A binder for this site on the DUF1492 domain-containing protein of Ligilactobacillus saerimneri faces a mixed chemical problem. The surface is mostly helical and rich in arginine and lysine, yet it also carries an aspartate, nonpolar side chains and a loop with exposed backbone groups. Charge, shape and hydrogen bonding must be reconciled in a small area.

The target sequence is: MIPIDEKATIKKARQFLANDFQQFKALALSRYNMPSGMPSLVAVSGGAVDTVEKRQVAGVDAVAVVDAVRDTLGKMRPDNAKLIELKYINGVRVVDIACRIGYSERGTYKLINQALLEFGMLYGLIVWG

The starting antibody Fv is: VH: QVQLKESGPGLVAPSQSLSITCTVSGFSYVPYNDNWVRQPPGKGLEWLGMINDDGDTLYNSALKSRLSISKDNSKSQVFLKMNSLHTDDTARYYCARYRFFSRAYWGQGTTLTVSS VL: DIQMTQSPASLSASVGETVTITCRASGNIDNELAWYQQKQGKSPQLLVYYASNLADGVPSRFSGSGSGTQYSLKINSLQPEDFGSYYCQHIFIRPGTFGGGTKLEIK

Computed backbone of the complex, before any changes:
């Protein structure tokens, strides 16, 4: 049985939430034209098909990623889900999170890392040791 | 299942000091903070202060000069000390453990009477 | 500090009625609000956390709602065991303060 590499799993979850997820969130929220009818016969002229591709990063549907993140938050311990929401969805600074929960900044980072580990395990970002 | 039990002196004279112990049992590890709350007879709940698992403390600003909260992890105990007691400090004193966003487990409370 | 204003201070109702208790915060508390039930002579018991989540073992006739600065606890179809005192508490920032309480008396 191979144990989980917790440190690497936390790092992978952090990188995903801080970088990749933010791009998917922005793409999922964008309003762009979905010209399904226009390009069928005129699609030989190009252009309009690109709007579907713009909702994808590396072949991944942005809406599907946002939904998967929401589902994962729903499965997490409520306190850990809230920490992820505060830091990575609402953009609350760690100094402000620390003030709200009554911990030092260092202690708050430690708690966020525990929440990242749970997120990584439930979302499917586990790194095996 | 987490259980908390307060123990204290029951009756204390004015100007003396209060020391109440909260003993925690049946607990599996999770991040937490331990809070002290009091309730004067027939009145509402008043938050006094907290200590977290890292040892950080915070106190009710109106009472801060008279309060001290500490803990002994080896005995799973949290301590409330209050100096310079007044008859207005007569209340039921509770300890409560909760995670910072949601759940709380409360002790049964212990009554302190401050009287000559 | 954020102050919690709870209303009404007391309430009389009959078994089977629906009642609503409200708490107003002096500033946004971002759903970091708990509701407690306290029966006479007993410690407070958690009913609702994070404004709307029922604690384990709490009957579904209880529900919490609200956002921002305005929150409510609703009790549908009151039962005899529901009388007692109710308190809200925010845990948004420290100190986590309590509302003044509502005494619910069954007629």
């Amino acid at each position: 049985m191979i144990p989980i590499d917790e440190k690497a799993t936390i790092k992978k979850a952090r990188q995903f939430l801080a970088n990749d997820f933010q791009q998917f969130k922005a793409l999922a929220l964008s309003r762009y034209n979905m010209p399904s009818g226009m390009p069928s016969l005129v699609a030989v002229s190009g252009g309009a098909v690109d709007t579907v591709e713009k909702r994808q990063v590396a072949g991944v549907d942005a809406v599907a990623v946002v939904d998967a993140v929401r589902d994962t938050l729903g499965k997490m311990r409520p306190d850990n889900a809230k920490l992820i929401e505060l830091k990575y969805i609402n953009g609350v600074r760690v100094v402000d999170i620390a003030c709200r929960i009554g911990y030092s900044e260092r202690g708050t980072y430690k708690l966020i890392n525990q929440a990242l580990l749970e997120f990584g395990m439930l979302y499917g970002l586990i790194v095996w040791g | 299942q987490v259980q908390l039990k307060e123990s204290g002196p029951g009756l204390v004279a004015p100007s003396q000091s209060l020391s109440i112990t909260c003993t925690v049992s049946g607990f599996s590890y999770v991040p937490y903070n331990d809070n002290w709350v009091r309730q004067p007879p027939g009145k509402g709940l008043e938050w006094l202060g907290m200590i977290n698992d890292d040892g950080d403390t915070l106190y009710n600003s109106a009472l801060k000069s008279r309060l001290s909260i500490s803990k002994d992890n080896s005995k799973s105990q949290v301590f409330l000390k209050m100096n310079s007691l007044h008859t207005d400090d007569t209340a039921r004193y509770y300890c409560a453990r909760y995670r910072f966003f949601s759940r709380a487990y409360w002790g049964q409370g212990t009554t302190l009477t401050v009287s000559s | 500090d954020i102050q919690m204003t709870q209303s009404p201070a007391s309430l009389s109702a009959s078994v089977g009625e629906t009642v609503t208790i409200t708490c107003r915060a002096s500033g946004n508390i971002d759903n970091e609000l708990a509701w407690y039930q306290q029966k006479q002579g007993k410690s407070p018991q958690l009913l609702v956390y994070y404004a709307s989540n029922l604690a384990d073992g709490v009957p579904s006739r209880f529900s919490g709602s609200g956002s921002g600065t305005q929150y409510s606890l609703k009790i549908n179809s009151l039962q005899p065991e529901d009388f007692g005192s109710y308190y809200c508490q925010h845990i948004f920032i420290r100190p986590g303060t309590f509302g003044g309480g509502t005494k619910l008396e069954i007629k």

All structures and binding effects here are model predictions, not experimental findings. Numbering runs sequentially along each chain rather than following an antibody scheme. Binder residues are labelled heavy or light, and unlabelled residues belong to the target. Each trial mutates the running best and is compared with it.

## Trial 1: light 92 and 93

Light F92E and I93D replace nonpolar CDR-L3 side chains that rest against target R100. Predicted affinity decreases sharply, and the model cannot place the variant reliably. Acids look like natural partners for arginine, but light D30 and E32 already pair with R100. More negative charge may crowd them while removing useful nonpolar contact.

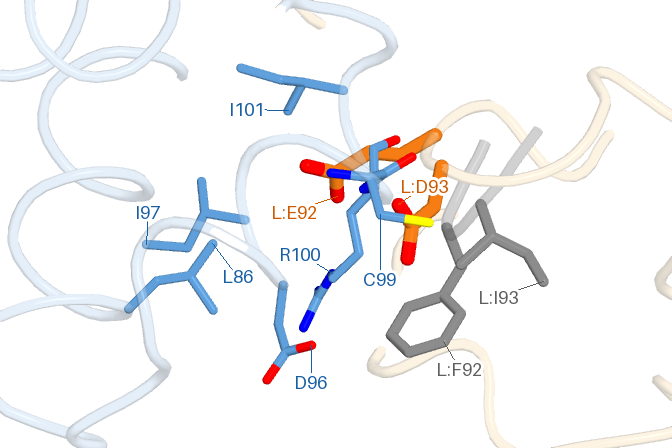
Light F92E and I93D near target C99, R100 and I101, laid onto the earlier design's pose, with old side chains gray, new ones orange and target residues blue. In every panel, a dashed line is a polar contact in that particular model; the discussion ignores those that don't recur across predictions.

## Trial 2: heavy 52, 54 and 56

Heavy N52D, D54Y and D56G alter CDR-H2. Heavy N52 hydrogen-bonds to the G102 backbone and lies against Y103, heavy D54 forms a salt bridge with K110, and heavy D56 only grazes the loop from G102 to S104. The variant is far inferior by the score and has no dependable pose. Losing the asparagine's hydrogen-bond donor or the salt bridge could each contribute.

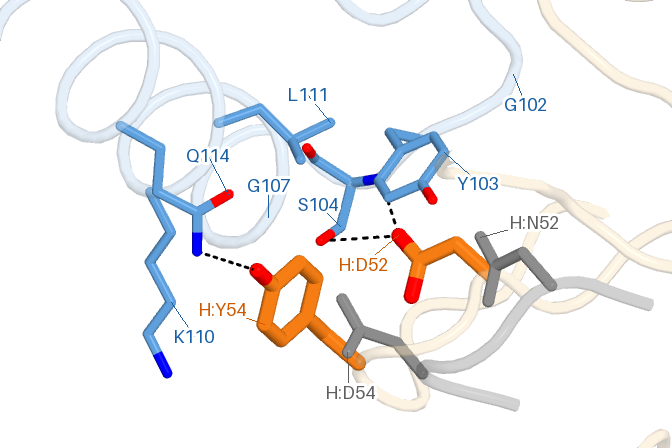
Heavy D54Y and N52D with target G102, Y103, S104 and K110.

## Trial 3: heavy 100, light 50 and 94

The mutations are heavy F100Y, light Y50S and light R94S. Heavy F100 contacts D79, L83 and L111, light Y50 leans on K82, and light R94 brushes C99, R100 and I101. Predicted binding is reduced, and the placement is uncertain. A hydroxyl may sit poorly among the leucines, and serine offers lysine much less surface than an aromatic ring does.

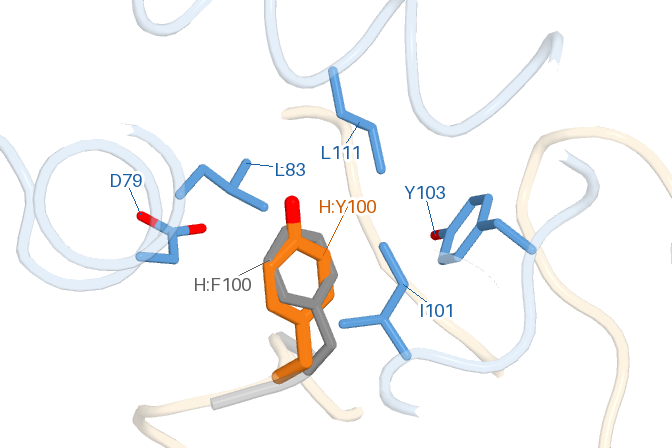
Heavy F100Y with target D79, L83, I101, Y103 and L111.

## Trial 4: heavy 52, 101 and 103

Heavy N52R, F101R and R103W come together. Heavy N52 engages G102 and Y103, heavy F101 fits against D79, K82 and I101, and heavy R103 has no lasting contact. The combination is predicted to be strongly deleterious, leaving no trustworthy pose. Both new arginines arrive at an already basic surface, so repulsion is plausible, as is the loss of the phenyl ring's fit.

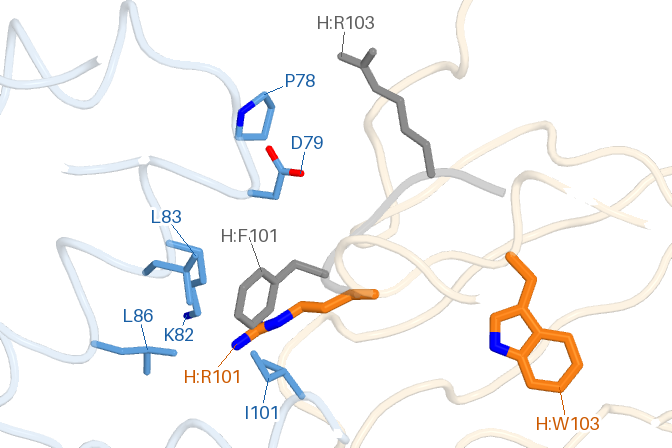
Heavy F101R and R103W with target D79, K82, L83 and I101.

## Trial 5: heavy 103, light 30 and 50

Heavy R103V accompanies light D30E and Y50Q. Heavy R103 makes no steady contact, light D30 forms a salt bridge with R100, and light Y50 lies along K82. Predicted affinity decreases, and the binding geometry is unresolved. Glutamate keeps the charge but changes its reach, while glutamine gives up the flat ring. Either could disturb the fit.

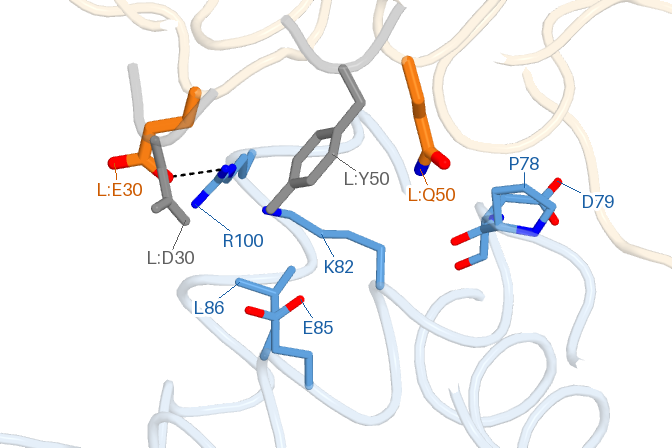
Light Y50Q and D30E with target P78, D79, K82 and R100.

## Trial 6: heavy 56 and 101, light 92

This trial combines heavy D56Q, heavy F101D and light F92Y. The old residues respectively skim the G102 loop, contact D79, K82 and I101, and rest on R100. Predicted binding is greatly reduced, with no convincing placement. An aspartate at heavy 101 might attract K82, but it would also face D79 and cover I101 poorly. The accompanying mutations may share the blame.

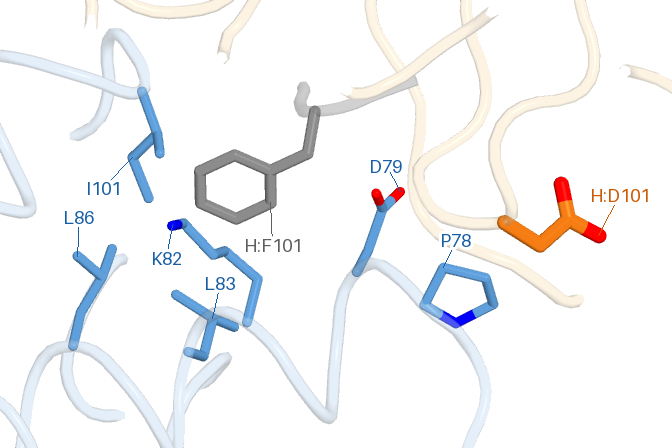
Heavy F101D, laid onto the earlier design's pose, with target D79, K82 and I101.

## Trial 7: heavy 52, 99 and 101

Heavy N52L, R99K and F101K replace the asparagine beside G102 and Y103, an arginine near the like-charged R77, and the ring against D79, K82 and I101. By the score the result is much inferior, and its pose is unreliable. Lysine leaves the like-charge pairing unrelieved, and leucine cannot make a side-chain hydrogen bond. Charges of both signs at heavy 101 have now accompanied large losses, suggesting a preference for nonpolar surface there.

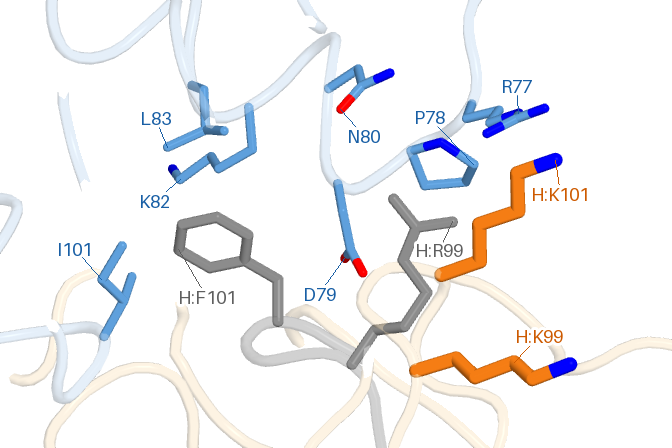
Heavy F101K and R99K, laid onto the earlier design's pose, with target R77, D79, K82 and I101.

## Trial 8: light 94

Light R94P changes a CDR-L3 residue that makes only glancing contact with C99, R100 and I101. It is predicted to be beneficial and enters the running best. The proline just grazes C99, R100 and G102, and heavy S102 loses its hydrogen bond to D79, so the contacts do not explain the gain. Proline may stiffen the loop, and it removes a positive charge near R100. Serine also removed that charge in trial 3, where the other mutations could have masked a benefit.

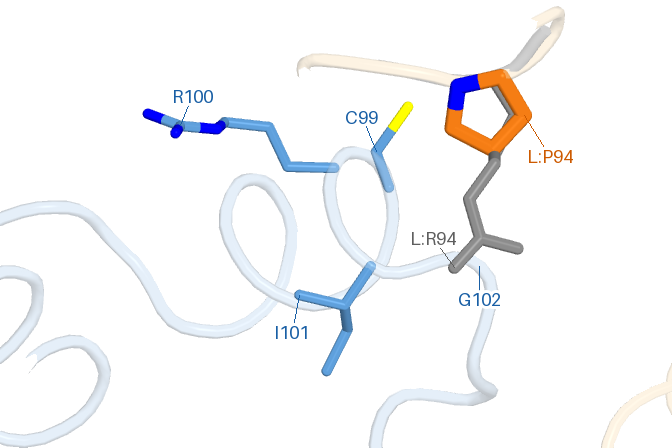
Light R94P with target C99, R100, I101 and G102.

## Trial 9: heavy 32, 54 and 100

The mutations are heavy Y32G, D54E and F100Y. Heavy Y32 makes a backbone hydrogen bond to Y103, heavy D54 touches Y103 and pairs with K110, and heavy F100 contacts D79, L83, I101 and L111. Predicted affinity decreases steeply, and no pose is well supported. Glycine may loosen CDR-H1, and the longer acid may be misplaced. Tyrosine at heavy 100 again falls under suspicion without being isolated.

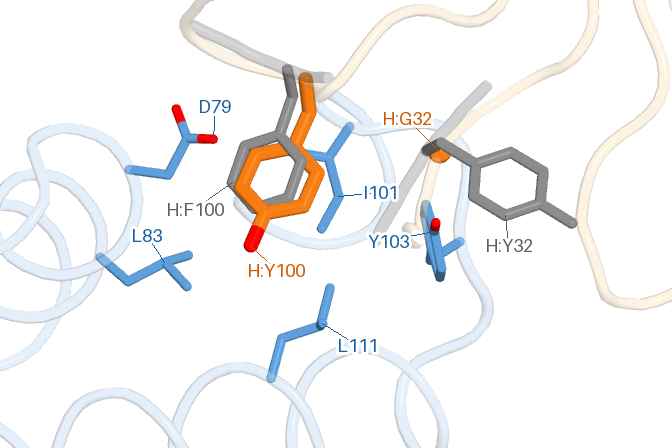
Heavy F100Y and Y32G with target D79, L83, I101, Y103 and L111.

## Trial 10: heavy 29, 98 and 100

Heavy Y29L and Y98R replace tyrosines without steady target contacts, while heavy F100M replaces the ring against D79, L83, I101 and L111. Predicted binding is improved, and all three mutations are carried forward.

Heavy M100 keeps the ring's partners, and both it and heavy R98 make backbone hydrogen bonds to Y103. Heavy L29 stays clear of the target. Heavy P31 gains a backbone hydrogen bond to Y103 and contact with G107 and K110. Meanwhile, heavy Y32 and D53 lose their hydrogen bonds to Y103, and heavy N52 loses its bond to G102. A flexible, nonpolar methionine may let the loops settle differently around Y103, though no single mutation can be credited.

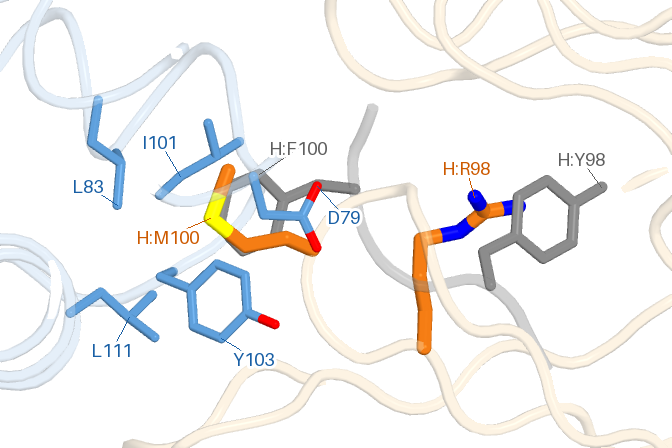
Heavy F100M and Y98R with target D79, L83, I101, Y103 and L111.

## Trial 11: heavy 32 and 33, light 50

Heavy Y32M and N33E join light Y50V. Heavy Y32 now only brushes Y103, and heavy N33 hydrogen-bonds to the backbone of I101 and G102. Light Y50 contacts P78, D79 and K82 and hydrogen-bonds to D79. The set is predicted to be highly deleterious, and the model finds no secure placement. Glutamate cannot donate to backbone carbonyls as asparagine can, and valine lacks tyrosine's reach and hydroxyl.

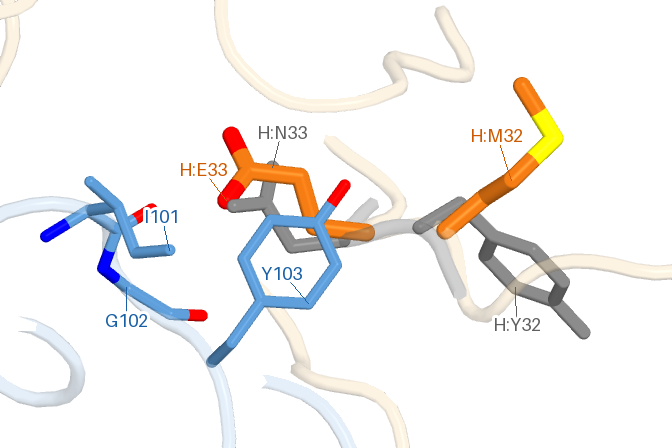
Heavy N33E and Y32M with target I101, G102 and Y103.

## Trial 12: heavy 52, light 49

Heavy N52V replaces a residue lying against Y103, and light Y49R replaces a framework ring resting on P78. The pair is far inferior by the score. Heavy V52 contacts G102 and Y103, but light R49 scarcely reaches P78. Heavy D54 loses a salt bridge it had formed with R106, while heavy D53 gains contact with Y103 and heavy R99 a hydrogen bond to Q114. The lost ring contact and salt bridge may outweigh those additions.

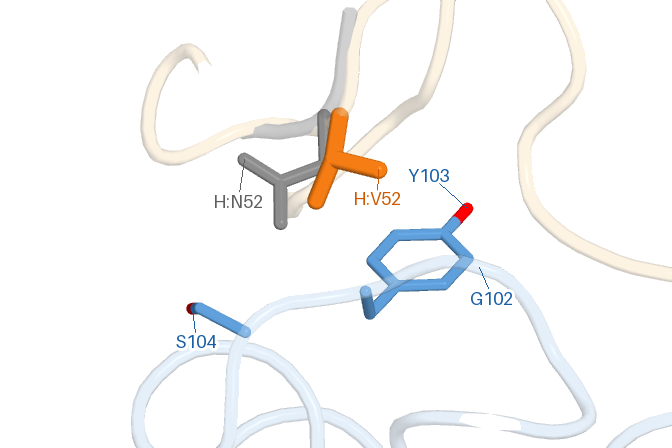
Heavy N52V with target G102, Y103 and S104.

## Trial 13: heavy 99 and 100

Heavy R99S removes the positive charge near R77. Heavy M100G removes the side chain against D79, L83, I101 and L111, at a residue that also makes a backbone hydrogen bond to Y103. Predicted binding is severely reduced, and the pose becomes uncertain. Any relief of repulsion is probably small beside the cost of uncovering the nonpolar patch and loosening CDR-H3.

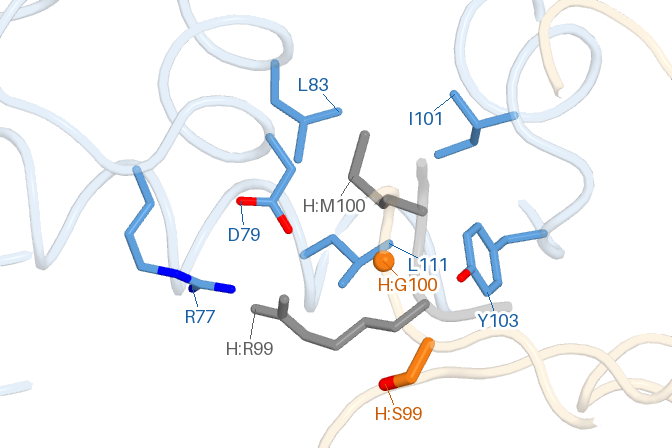
Heavy M100G and R99S with target R77, D79, L83, I101 and L111.

## Trial 14: heavy 104, light 93

Heavy A104I changes a residue with no steady target contact, and light I93V shortens one that now only skims R100. Predicted affinity increases, and both mutations enter the running best. Light V93 sits against R100, and heavy R99 gains a hydrogen bond to Q114, while heavy I104 stays off the target. Valine may fit more snugly, or isoleucine may support CDR-H3 indirectly. The trial cannot separate these possibilities.

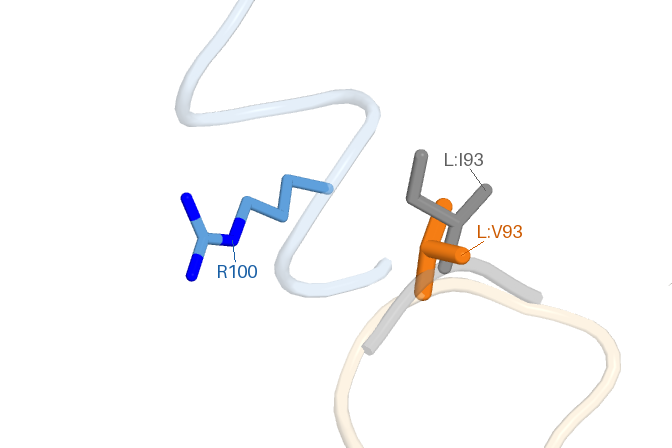
Light I93V with target R100.

## The overall best

The design from trial 14 carries heavy Y29L, Y98R, F100M and A104I with light I93V and R94P. It is far superior to the start by the score, and its interface is predicted with confidence.

Its sequences are: VH: QVQLKESGPGLVAPSQSLSITCTVSGFSLVPYNDNWVRQPPGKGLEWLGMINDDGDTLYNSALKSRLSISKDNSKSQVFLKMNSLHTDDTARYYCARRRMFSRIYWGQGTTLTVSS VL: DIQMTQSPASLSASVGETVTITCRASGNIDNELAWYQQKQGKSPQLLVYYASNLADGVPSRFSGSGSGTQYSLKINSLQPEDFGSYYCQHIFVPPGTFGGGTKLEIK

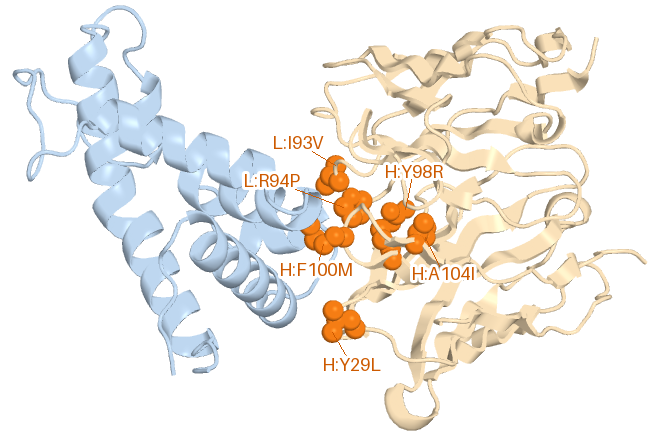
The final complex, with the target pale blue, the binder pale orange and side chains that differ from the start as orange spheres.

## What this target wants

The predictions favor nonpolar coverage of L83 and L111 by a side chain like heavy M100, with backbone hydrogen bonds from heavy 98 and 100 to Y103 and from heavy F101 and S102 to D79. Heavy P31 covers Y103, G107, K110 and L111. Along the target loop, small polar residues appear suitable: heavy N33 bonds to G102, heavy N52 lies against Y103, and heavy D53 bonds to S104.

The basic residues are best met, in these models, by acids alongside nonpolar surface. Light D30 and E32 pair with K82 and R100, and heavy D54 pairs with R106. Light F92, V93 and P94 surround R100, while light Y49 and Y50 cover the P78 region.

The predictions argue against charge at heavy 101, tyrosine or glycine at heavy 100, acids at light 92 and 93, and replacing heavy N52 or the tyrosines at light 49 and 50. Only light R94P was tested alone, so these cautions are inferences from combined mutations.